# A nanobody against a methyltransferase type 12 domain

The surface this nanobody covers is made mainly of a helix, a short strand and the loop that follows it. It belongs to a methyltransferase type 12 domain-containing protein from Bacillota.

Target sequence: MKRQYVRFAEVYDKWMQNIDYTEWWQYLATTFSLYKGMRVLEVGCGTGSLTEHMLKAGLSVVASDNSIEMLTQAEAKLRGYSQCSLLRLDLRRLPPDLGKFDAVVAACDVVNYLRSIGELTLFLNGARQLLTDNGVLLFDVHGPGHITGWLNSPYYNRVGENSCYMLNVTMSKARITQHLTGFVRGANNSWTRFEEIHRQTFFEVNSLLKILHESGFRQNEAYEFGTQDKPDSNTLRIQIAAR

Starting nanobody: QVQLVESGGGLVQAGGSLRLSCAASGNIKNINSVGWYRQTPGSQRELVATIDGSFDSSAGNTNYVDSVKGRFTISGDNAKNTVYLQMSSLKPEDTAVYYCNLELQSRSGGYERLYWGQGTQVTVSS

Co-folded model of the target and the binder:
């Protein structure tokens, strides 16, 4: 999971401006009954945009990420909330001394950064141990429609006033490689070039559901993200809820 | 329960020196890292210097961002739970809010708790 994330963190919120975290939160909260007073472990919190929505809604959040650079930005955003704590944490090694949670949330394809079924299994087993009996695991993954989209259009560019980037996506079987080359304007009208390589794994939904069952989750649902409809071959993002 | 309080900031002329202090209070056990970050308006917080494993720089590795090497020295005092940043040969680009950071490793070793101070302003005039 090590990236050139110092530069990625510097532009993260600008690039994520196409994500409506208000709608993301509203979907999770209403569909899966997340309410004031619940205790949440968030894994892969990034700069804390979804975290802030949970805190505003009255949840207590233990927000975690493996990147100190992301957590540095999350702290700046979240420092006014006393019901938030920040941890540096590897989602493959969720130790039981974290406590018990009403929900474990891994939003925005965090689970796709796991490299194998083995790492996925470690995460799912750890999450089960950290949930109360009635607790829910919520995560999303890429759907087959996203894979098809990348195969059809593997290049994406964005040019802004103070930043630009080029994204090239390649795929081999289940492995997705996203090569990001970017430029950020600094002082004196100079530009700093950066590169990031993001490696993700596509997990087929039926395989996910099988492993969830083997990990002790007795009630497992997969939806097209943003709905309660079953996913299909055109689905871009799949929301998982596991109990 | 852990609190960090920075002090020692202020206005100084280019070429001058300042010493920042950060006192930690509360239950301080299992230090993973302690150090300093800085932030200018409109920019993200960046690393300045850290000490691995303790407040005492003689007991652990120190790390510095390249732009401050040779000018800044991180040190500390385990008995006082205090970390310092000695800043010399200050330049206008060192102007920022400086934040103290403490990482405490869990008893299991499975995660780190992160704590931050409120910051102290350093202003370097040309």
């Amino acid at each position: 999971m090590k990236r050139q994330y110092v530069r990625f963190a510097e532009v993260y919120d600008k690039w994520m401006q196409n994500i409506d975290y208000t709608e993301w939160w509203q979907y999770l909260a209403t569909t899966f009954s997340l309410y004031k007073g619940m205790r949440v472990l968030e894994v892969g919190c990034g700069t804390g945009s979804l975290t802030e929505h949970m805190l505003k809604a009255g949840l207590s959040v233990v927000a975690s990420d493996n990147s100190i650079e992301m957590l540095t930005q999350a702290e700046a955003k979240l420092r006014g909330y006393s019901q938030c704590s920040l941890l540096r944490l590897d989602l493959r090694r969720l130790p039981p001394d974290l406590g018990k949670f009403d929900a474990v949330v891994a939003a925005c394809d965090v689970v796709n950064y796991l490299r194998s079924i083995g790492e996925l299994t470690l995460f799912l087993n750890g999450a089960r141990q950290l949930l109360t009996d009635n607790g829910v695991l919520l995560f999303d993954v890429h759907g087959p429609g996203h894979i098809t989209g990348w195969l059809n259009s593997p290049y994406y560019n964005r040019v802004g006033e103070n930043s630009c980037y080029m994204l090239n996506v390649t795929m081999s079987k289940a492995r997705i490689t996203q090569h990001l080359t970017g430029f950020v304007r600094g002082a004196n009208n100079s530009w700093t070039r950066f590169e990031e390589i993001h490696r993700q794994t596509f997990f087929e939904v039926n395989s996910l559901l099988k492993i969830l069952h083997e990990s002790g989750f007795r009630q497992n649902e997969a939806y097209e993200f943003g709905t309660q409809d079953k996913p299909d071959s055109n689905t871009l993002r799949i929301q998982i809820a596991a109990r | 329960q852990v609190q960090l309080v920075e002090s020692g900031g202020g206005l100084v002329q280019a070429g001058g020196s300042l010493r920042l202090s950060c006192a930690a209070s509360g239950n301080i056990k299992n230090i993973n890292s302690v150090g300093w970050y800085r932030q200018t308006p409109g920019s993200q917080r960046e690393l300045v210097a850290t000490i691995d494993g303790s407040f005492d720089s003689s007991a652990g590795n120190t790390n510095y961002v390249d732009s401050v090497k040779g000018r800044f020295t991180i040190s500390g005092d385990n008995a006082k739970n205090t970390v310092y940043l000695q800043m010399s040969s200050l330049k206008p680009e060192d102007t920022a809010v400086y934040y103290c950071n403490l990482e405490l490793q869990s008893r299991s070793g499975g995660y780190e708790r992160l704590y931050w101070g409120q910051g102290t302003q350093v202003t370097v005039s040309s």

Residues are numbered sequentially along each chain, without an antibody numbering scheme. All structures and binding effects here are computed, and none has been measured.

The nanobody's framework lies against the target's helix, around Thr72, Glu75 and Arg79. Its third binding loop, CDR3, follows the target's Leu86–Arg88 strand and reaches the loop around Pro95 and Asp97. Each candidate mutates the best design so far and is compared with it.

## G110Q + Y111I

What happens when CDR3 takes glutamine at 110 and isoleucine at 111? The candidate ranks far lower and is dropped. The original Tyr111 rests on the target's Leu87, Leu89, Pro95 and Leu98, while Gly110 only grazes the surface. Isoleucine may be too short for that hydrophobic patch, but no reliable complex emerges to show it.

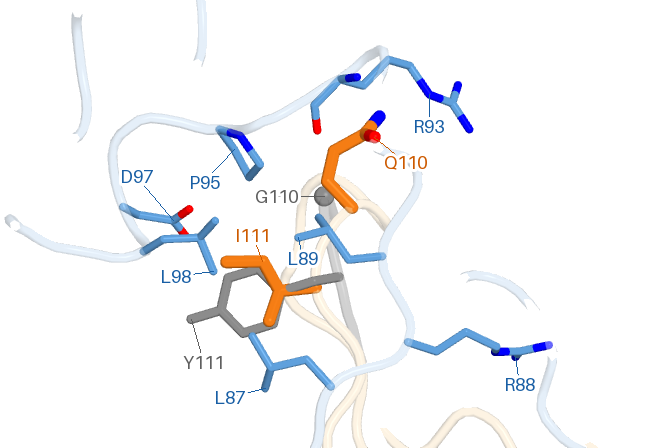
G110Q + Y111I overlaid on the earlier pose near target Leu87 and Pro95, with old side chains gray, new ones orange and target residues blue. Throughout, dashed lines are the polar contacts of just the one model drawn; the text follows the consensus of the predictions, so the two can differ.

## Y111K + L114G

How do lysine at 111 and glycine at 114 fare? They are predicted to weaken binding greatly, and the start stands. The binder's Leu114 normally touches the target's Ile68 and Leu71 and forms a backbone hydrogen bond with Leu86. The new pose is uncertain, though stripping that side chain and putting a charge among the target's leucines could both be costly.

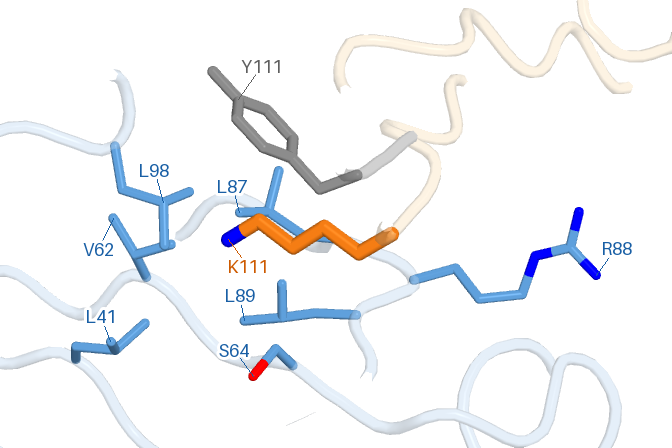
Y111K overlaid on the earlier pose, with target Leu87, Leu89 and Leu98.

## E103M + R113V

Can two charged CDR3 residues give way to nonpolar ones? This candidate ranks higher and becomes the best design so far. Glu103 had a salt bridge with the target's Arg88, whereas Met103 lies against the target's Ile68. Val113 keeps the old arginine's contact with target Leu87, which the binder's Leu114 now touches too. Extra hydrophobic contact seems to outweigh the lost bridge, although neither mutation is tested alone.

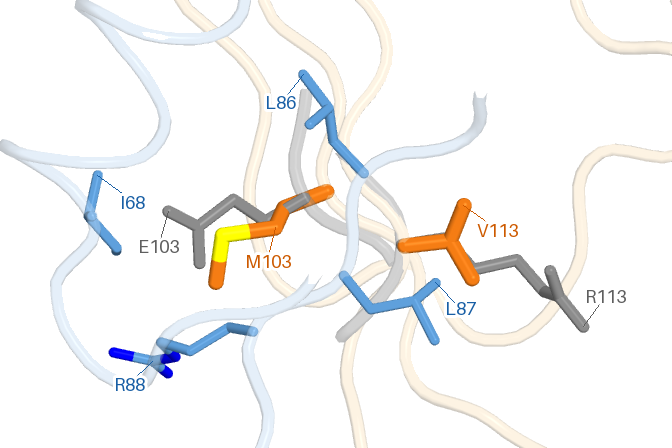
E103M + R113V beside target Ile68, Leu87 and Arg88.

## S106T + L114Y

What about threonine at 106 and tyrosine at 114? By the score the pair is far inferior, and it is discarded. The binder's Ser106 only brushes the target's Asp97, but Leu114 sits against target Leu71, Leu87 and Arg88. A bulky ring may crowd that spot; without a dependable pose, this remains a guess.

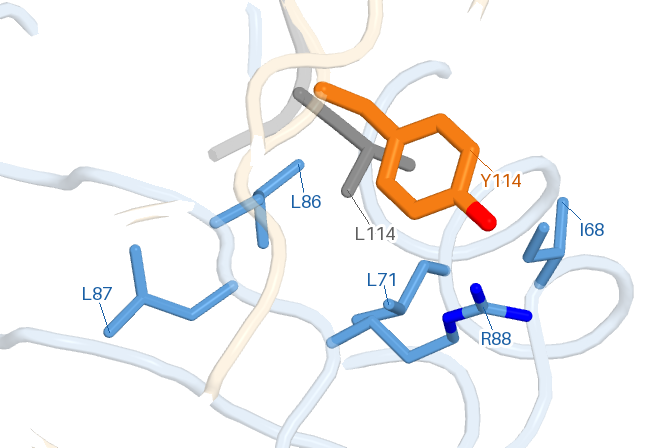
L114Y overlaid on the earlier pose, with target Leu71, Leu87 and Arg88.

## E112R + L114T

Does the strand-facing stretch accept arginine at 112 and threonine at 114? The combination is predicted to be very harmful and is left behind. The binder's Glu112 holds the target's Arg88 through both a backbone hydrogen bond and a salt bridge. No trustworthy pose results, but arginine would probably turn attraction into repulsion, and threonine offers less nonpolar surface than leucine.

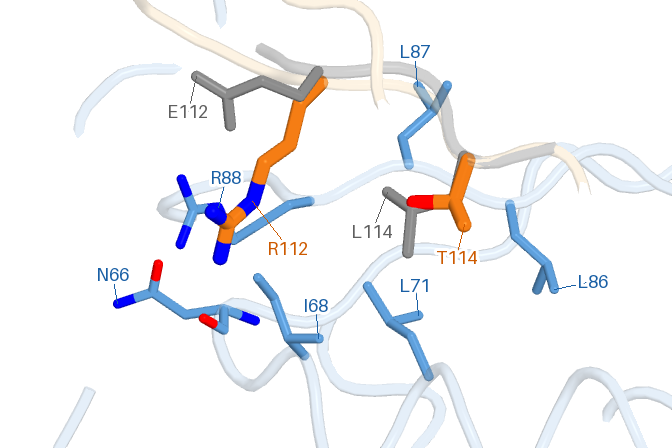
E112R + L114T overlaid on the earlier pose, with target Leu71, Leu86 and Arg88.

## M103W + Y111K

How does tryptophan at 103 do alongside lysine at 111? It ranks far lower, so methionine and tyrosine stay. The mutations replace the binder's contacts with target Ile68 and with the patch around Leu87, and the complex cannot be placed with confidence. Since lysine at 111 also featured in an earlier large loss, little can be concluded about tryptophan.

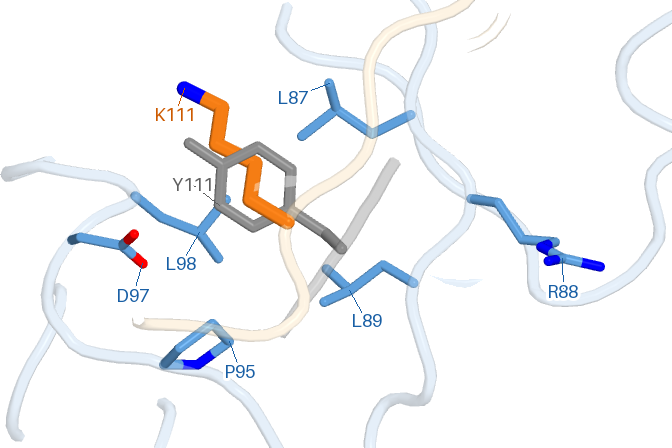
Y111K overlaid on the earlier pose, with target Leu87, Pro95 and Leu98.

## S106N + Y111F

What follows from asparagine at 106 and phenylalanine at 111? Predicted binding weakens sharply, and the candidate is set aside. Yet Phe111 touches the same target residues as tyrosine, Leu87, Leu89, Pro95 and Leu98, and Asn106 skims target Asp97 as serine did. The contacts do not explain this loss.

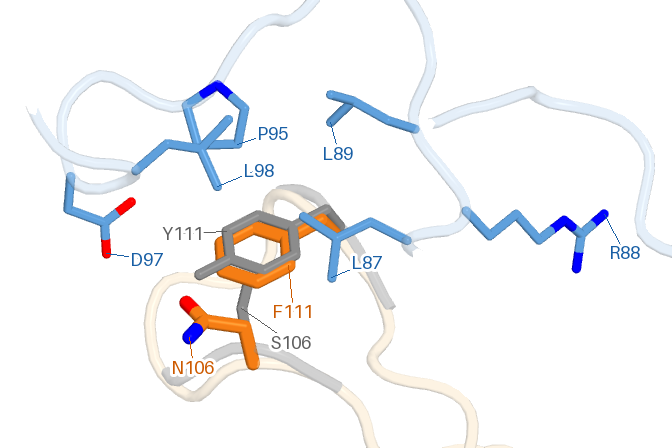
S106N + Y111F near target Leu87, Pro95 and Asp97.

## N32Y + Q105K

What do tyrosine at 32, in CDR1, and lysine at 105, in CDR3, bring? Together they are predicted to be helpful, and both are carried forward. Neither original residue has a steady target contact, nor does Lys105. Tyr32 just reaches the target's Arg88, and the binder's Leu114 gains contact with target Leu86. These small shifts only partly account for the gain.

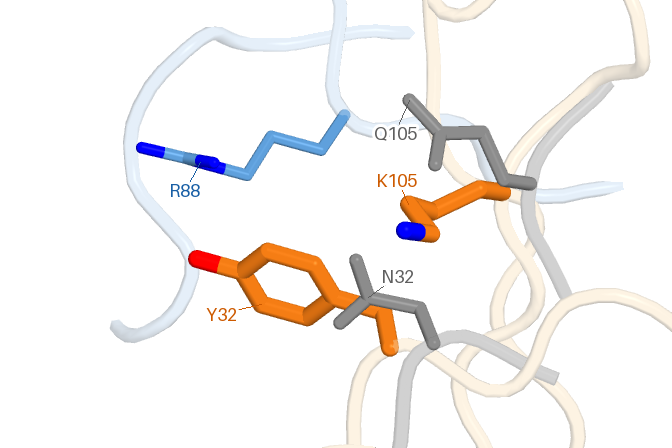
N32Y + Q105K with target Arg88.

## S106A + Y111R

How does the loop respond to alanine at 106 and arginine at 111? The result is far inferior by the score and is not kept. The binder's Ser106 has little contact to lose, while Tyr111 covers the target's leucine-rich patch. Arginine's charge probably suits that patch poorly, though the modelled pose is too uncertain to confirm it.

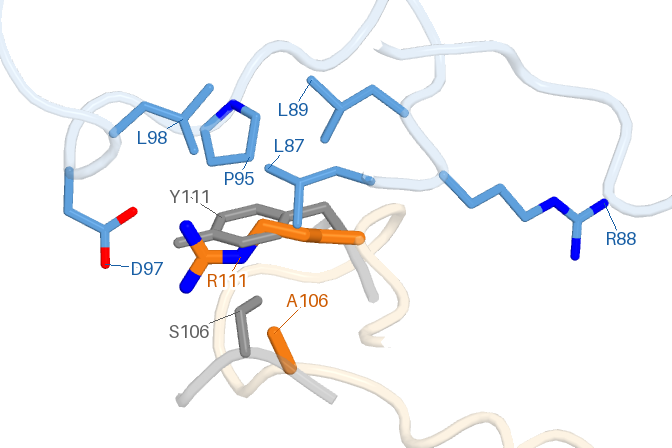
S106A + Y111R with target Leu87, Asp97 and Leu98.

## S106D + R107K

What if CDR3 carries aspartate at 106 and lysine at 107? The candidate ranks lower and is passed over. Asp106 brings a negative charge close to the target's Asp97, and Lys107 loses arginine's light touch on that residue. The binder's Ser108 also loses its hydrogen bond to Asp97, so repulsion may be displacing this part of the loop.

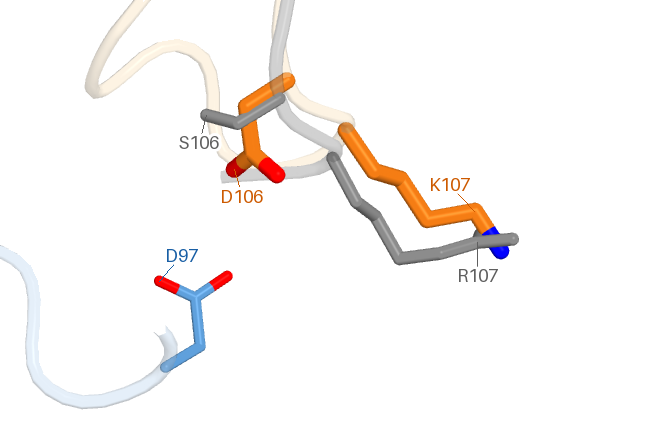
S106D + R107K beside target Asp97.

## S108I + V113I

What is the effect of isoleucine at both 108 and 113? It is predicted to weaken binding, and neither mutation stays. Ile113 meets the target's Leu87 as valine did. Ile108 rests against the target's Asp97 but cannot make serine's side-chain hydrogen bond. Trading a polar partner for hydrocarbon beside a carboxylate is the likelier cost.

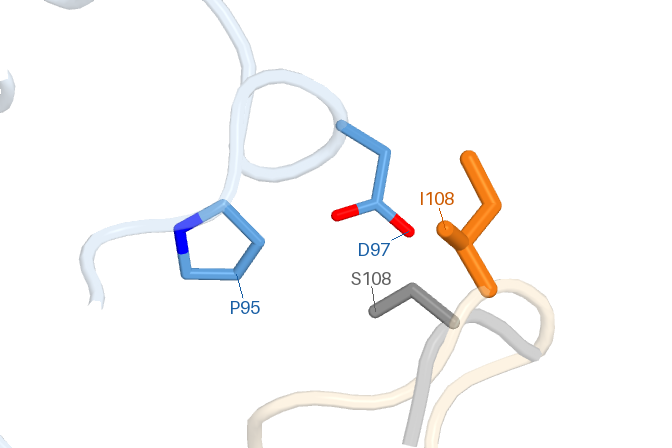
S108I beside target Pro95 and Asp97.

## G110Q + Y111W

How does glutamine at 110 fare with tryptophan at 111? The pair is predicted to be harmless, ranking about level, so the best design so far remains. Trp111 keeps tyrosine's hydrophobic contacts and hydrogen-bonds to the target's Asp97, while the binder's Gln110 and Ser108 settle against target Pro95. Framework Gln44, however, loses a hydrogen bond to the backbone of target Glu10. The result suggests that the earlier loss with G110Q owed more to isoleucine at 111.

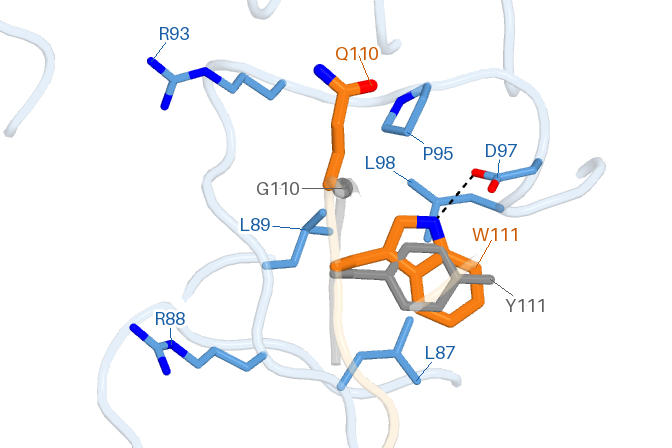
G110Q + Y111W with target Leu87, Pro95 and Asp97.

## Y111P + V113I

What comes of proline at 111 with isoleucine at 113? This candidate ranks far lower and is abandoned, with no convincing pose. Ile113 previously preserved the contact with target Leu87, so suspicion falls on proline. It removes the aromatic ring from the target's hydrophobic patch and restricts the backbone just before the binder's Glu112.

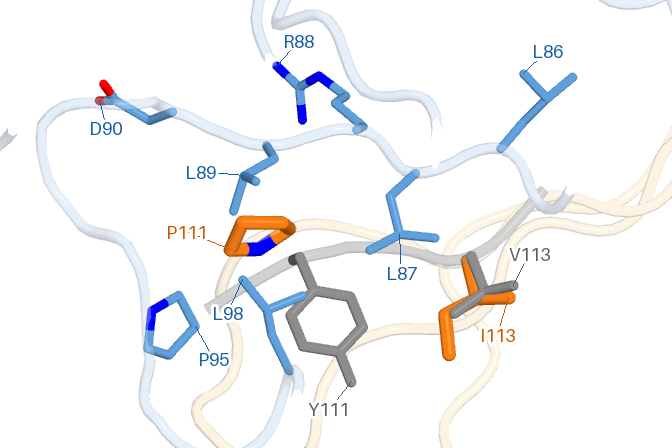
Y111P + V113I overlaid on the earlier pose, with target Leu87, Arg88 and Pro95.

## S106G + G110L

What happens with glycine at 106 and leucine at 110? The pair is predicted to strengthen binding and becomes the best design so far. Leu110 lies against the target's Arg93 and Pro95, which glycine scarcely reached. Gly106 still only brushes target Asp97, but the binder's Tyr111 now touches and hydrogen-bonds to it. Leucine plausibly fills spare space and glycine may let the loop adjust, but their shares cannot be separated.

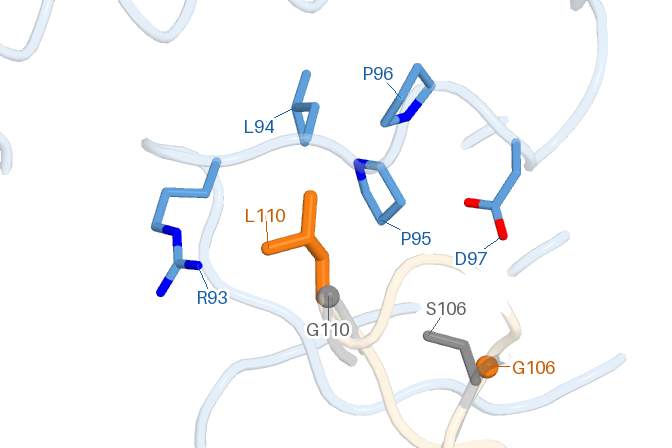
S106G + G110L with target Arg93, Pro95 and Asp97.

## Y32N + L114I

How does restoring asparagine at 32 combine with isoleucine at 114? The candidate is inferior by the score and is dropped. By this stage the binder's Tyr32 leans on and hydrogen-bonds to the target's Arg88, and asparagine does neither. Ile114 keeps the backbone bond to target Leu86 and the contact with Leu71, but loses leucine's packing against Leu86 and Leu87. Either loss could matter.

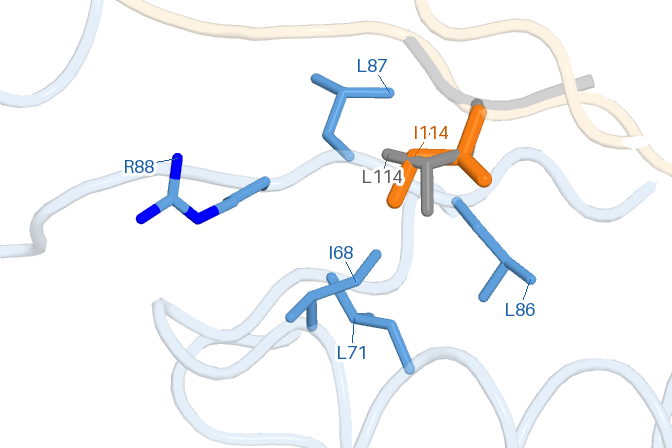
L114I with target Leu71, Leu86 and Leu87.

## Y111F + E112N

What about phenylalanine at 111 next to asparagine at 112? These mutations are predicted to be very harmful and are not adopted. Phenylalanine lacks the hydroxyl for bonding to the target's Asp97, and neutral asparagine cannot form glutamate's salt bridge with target Arg88. Both are plausible causes, although no reliable pose is available.

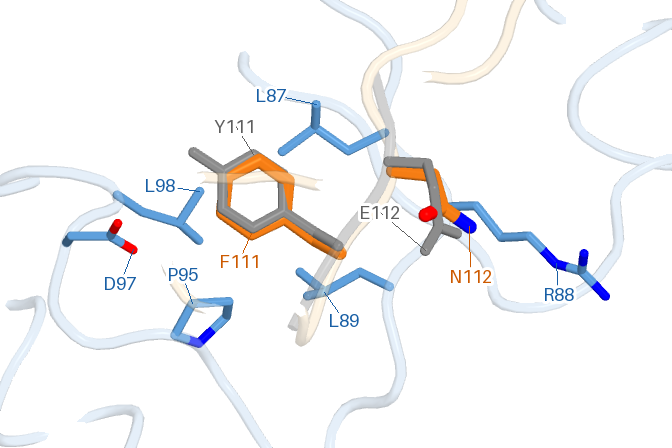
Y111F + E112N overlaid on the earlier pose, with target Arg88 and Asp97.

## What this target wants from a binder

The best design overall carries N32Y + E103M + Q105K + S106G + G110L + R113V. It ranks far higher than the start, and its interface is predicted with confidence.

Final nanobody: QVQLVESGGGLVQAGGSLRLSCAASGNIKNIYSVGWYRQTPGSQRELVATIDGSFDSSAGNTNYVDSVKGRFTISGDNAKNTVYLQMSSLKPEDTAVYYCNLMLKGRSGLYEVLYWGQGTQVTVSS

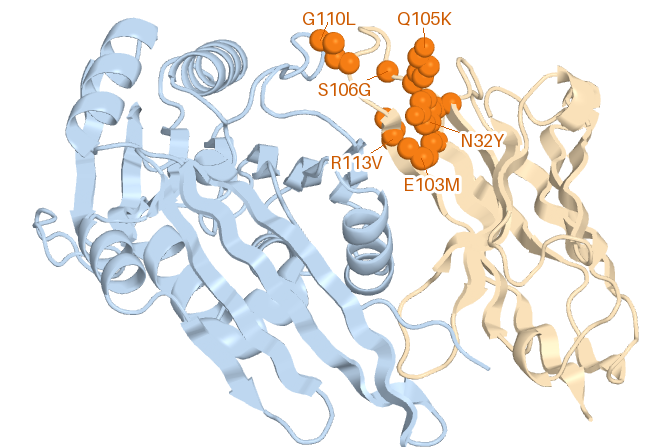
The whole final complex, with the target pale blue, the binder pale orange and side chains that differ from the start as orange spheres.

The predictions favor a CDR3 that pairs its backbone with the target's strand at binder positions 112 and 114 and covers the nonpolar surface nearby. Position 111 appears to need an aromatic side chain that can donate a hydrogen bond: tyrosine, or tryptophan in the one pairing tried. Leucine is preferred at 114, with nonpolar support from binder Met103, Leu110 and Val113.

The favored polar partners are binder Glu112 and Tyr32 for the target's Arg88, and binder Ser108 and Tyr111 for its Asp97. Framework Tyr37, Gln44, Arg45, Tyr99 and Trp116 hold the target's helix, but are never varied.

The predictions argue against charged or nonaromatic residues at 111, and phenylalanine also fares badly there. They likewise disfavor replacing Leu114, removing the negative charge at 112, adding one at 106, or making 108 hydrophobic. Because every candidate changes two residues, each single-position preference is an inference.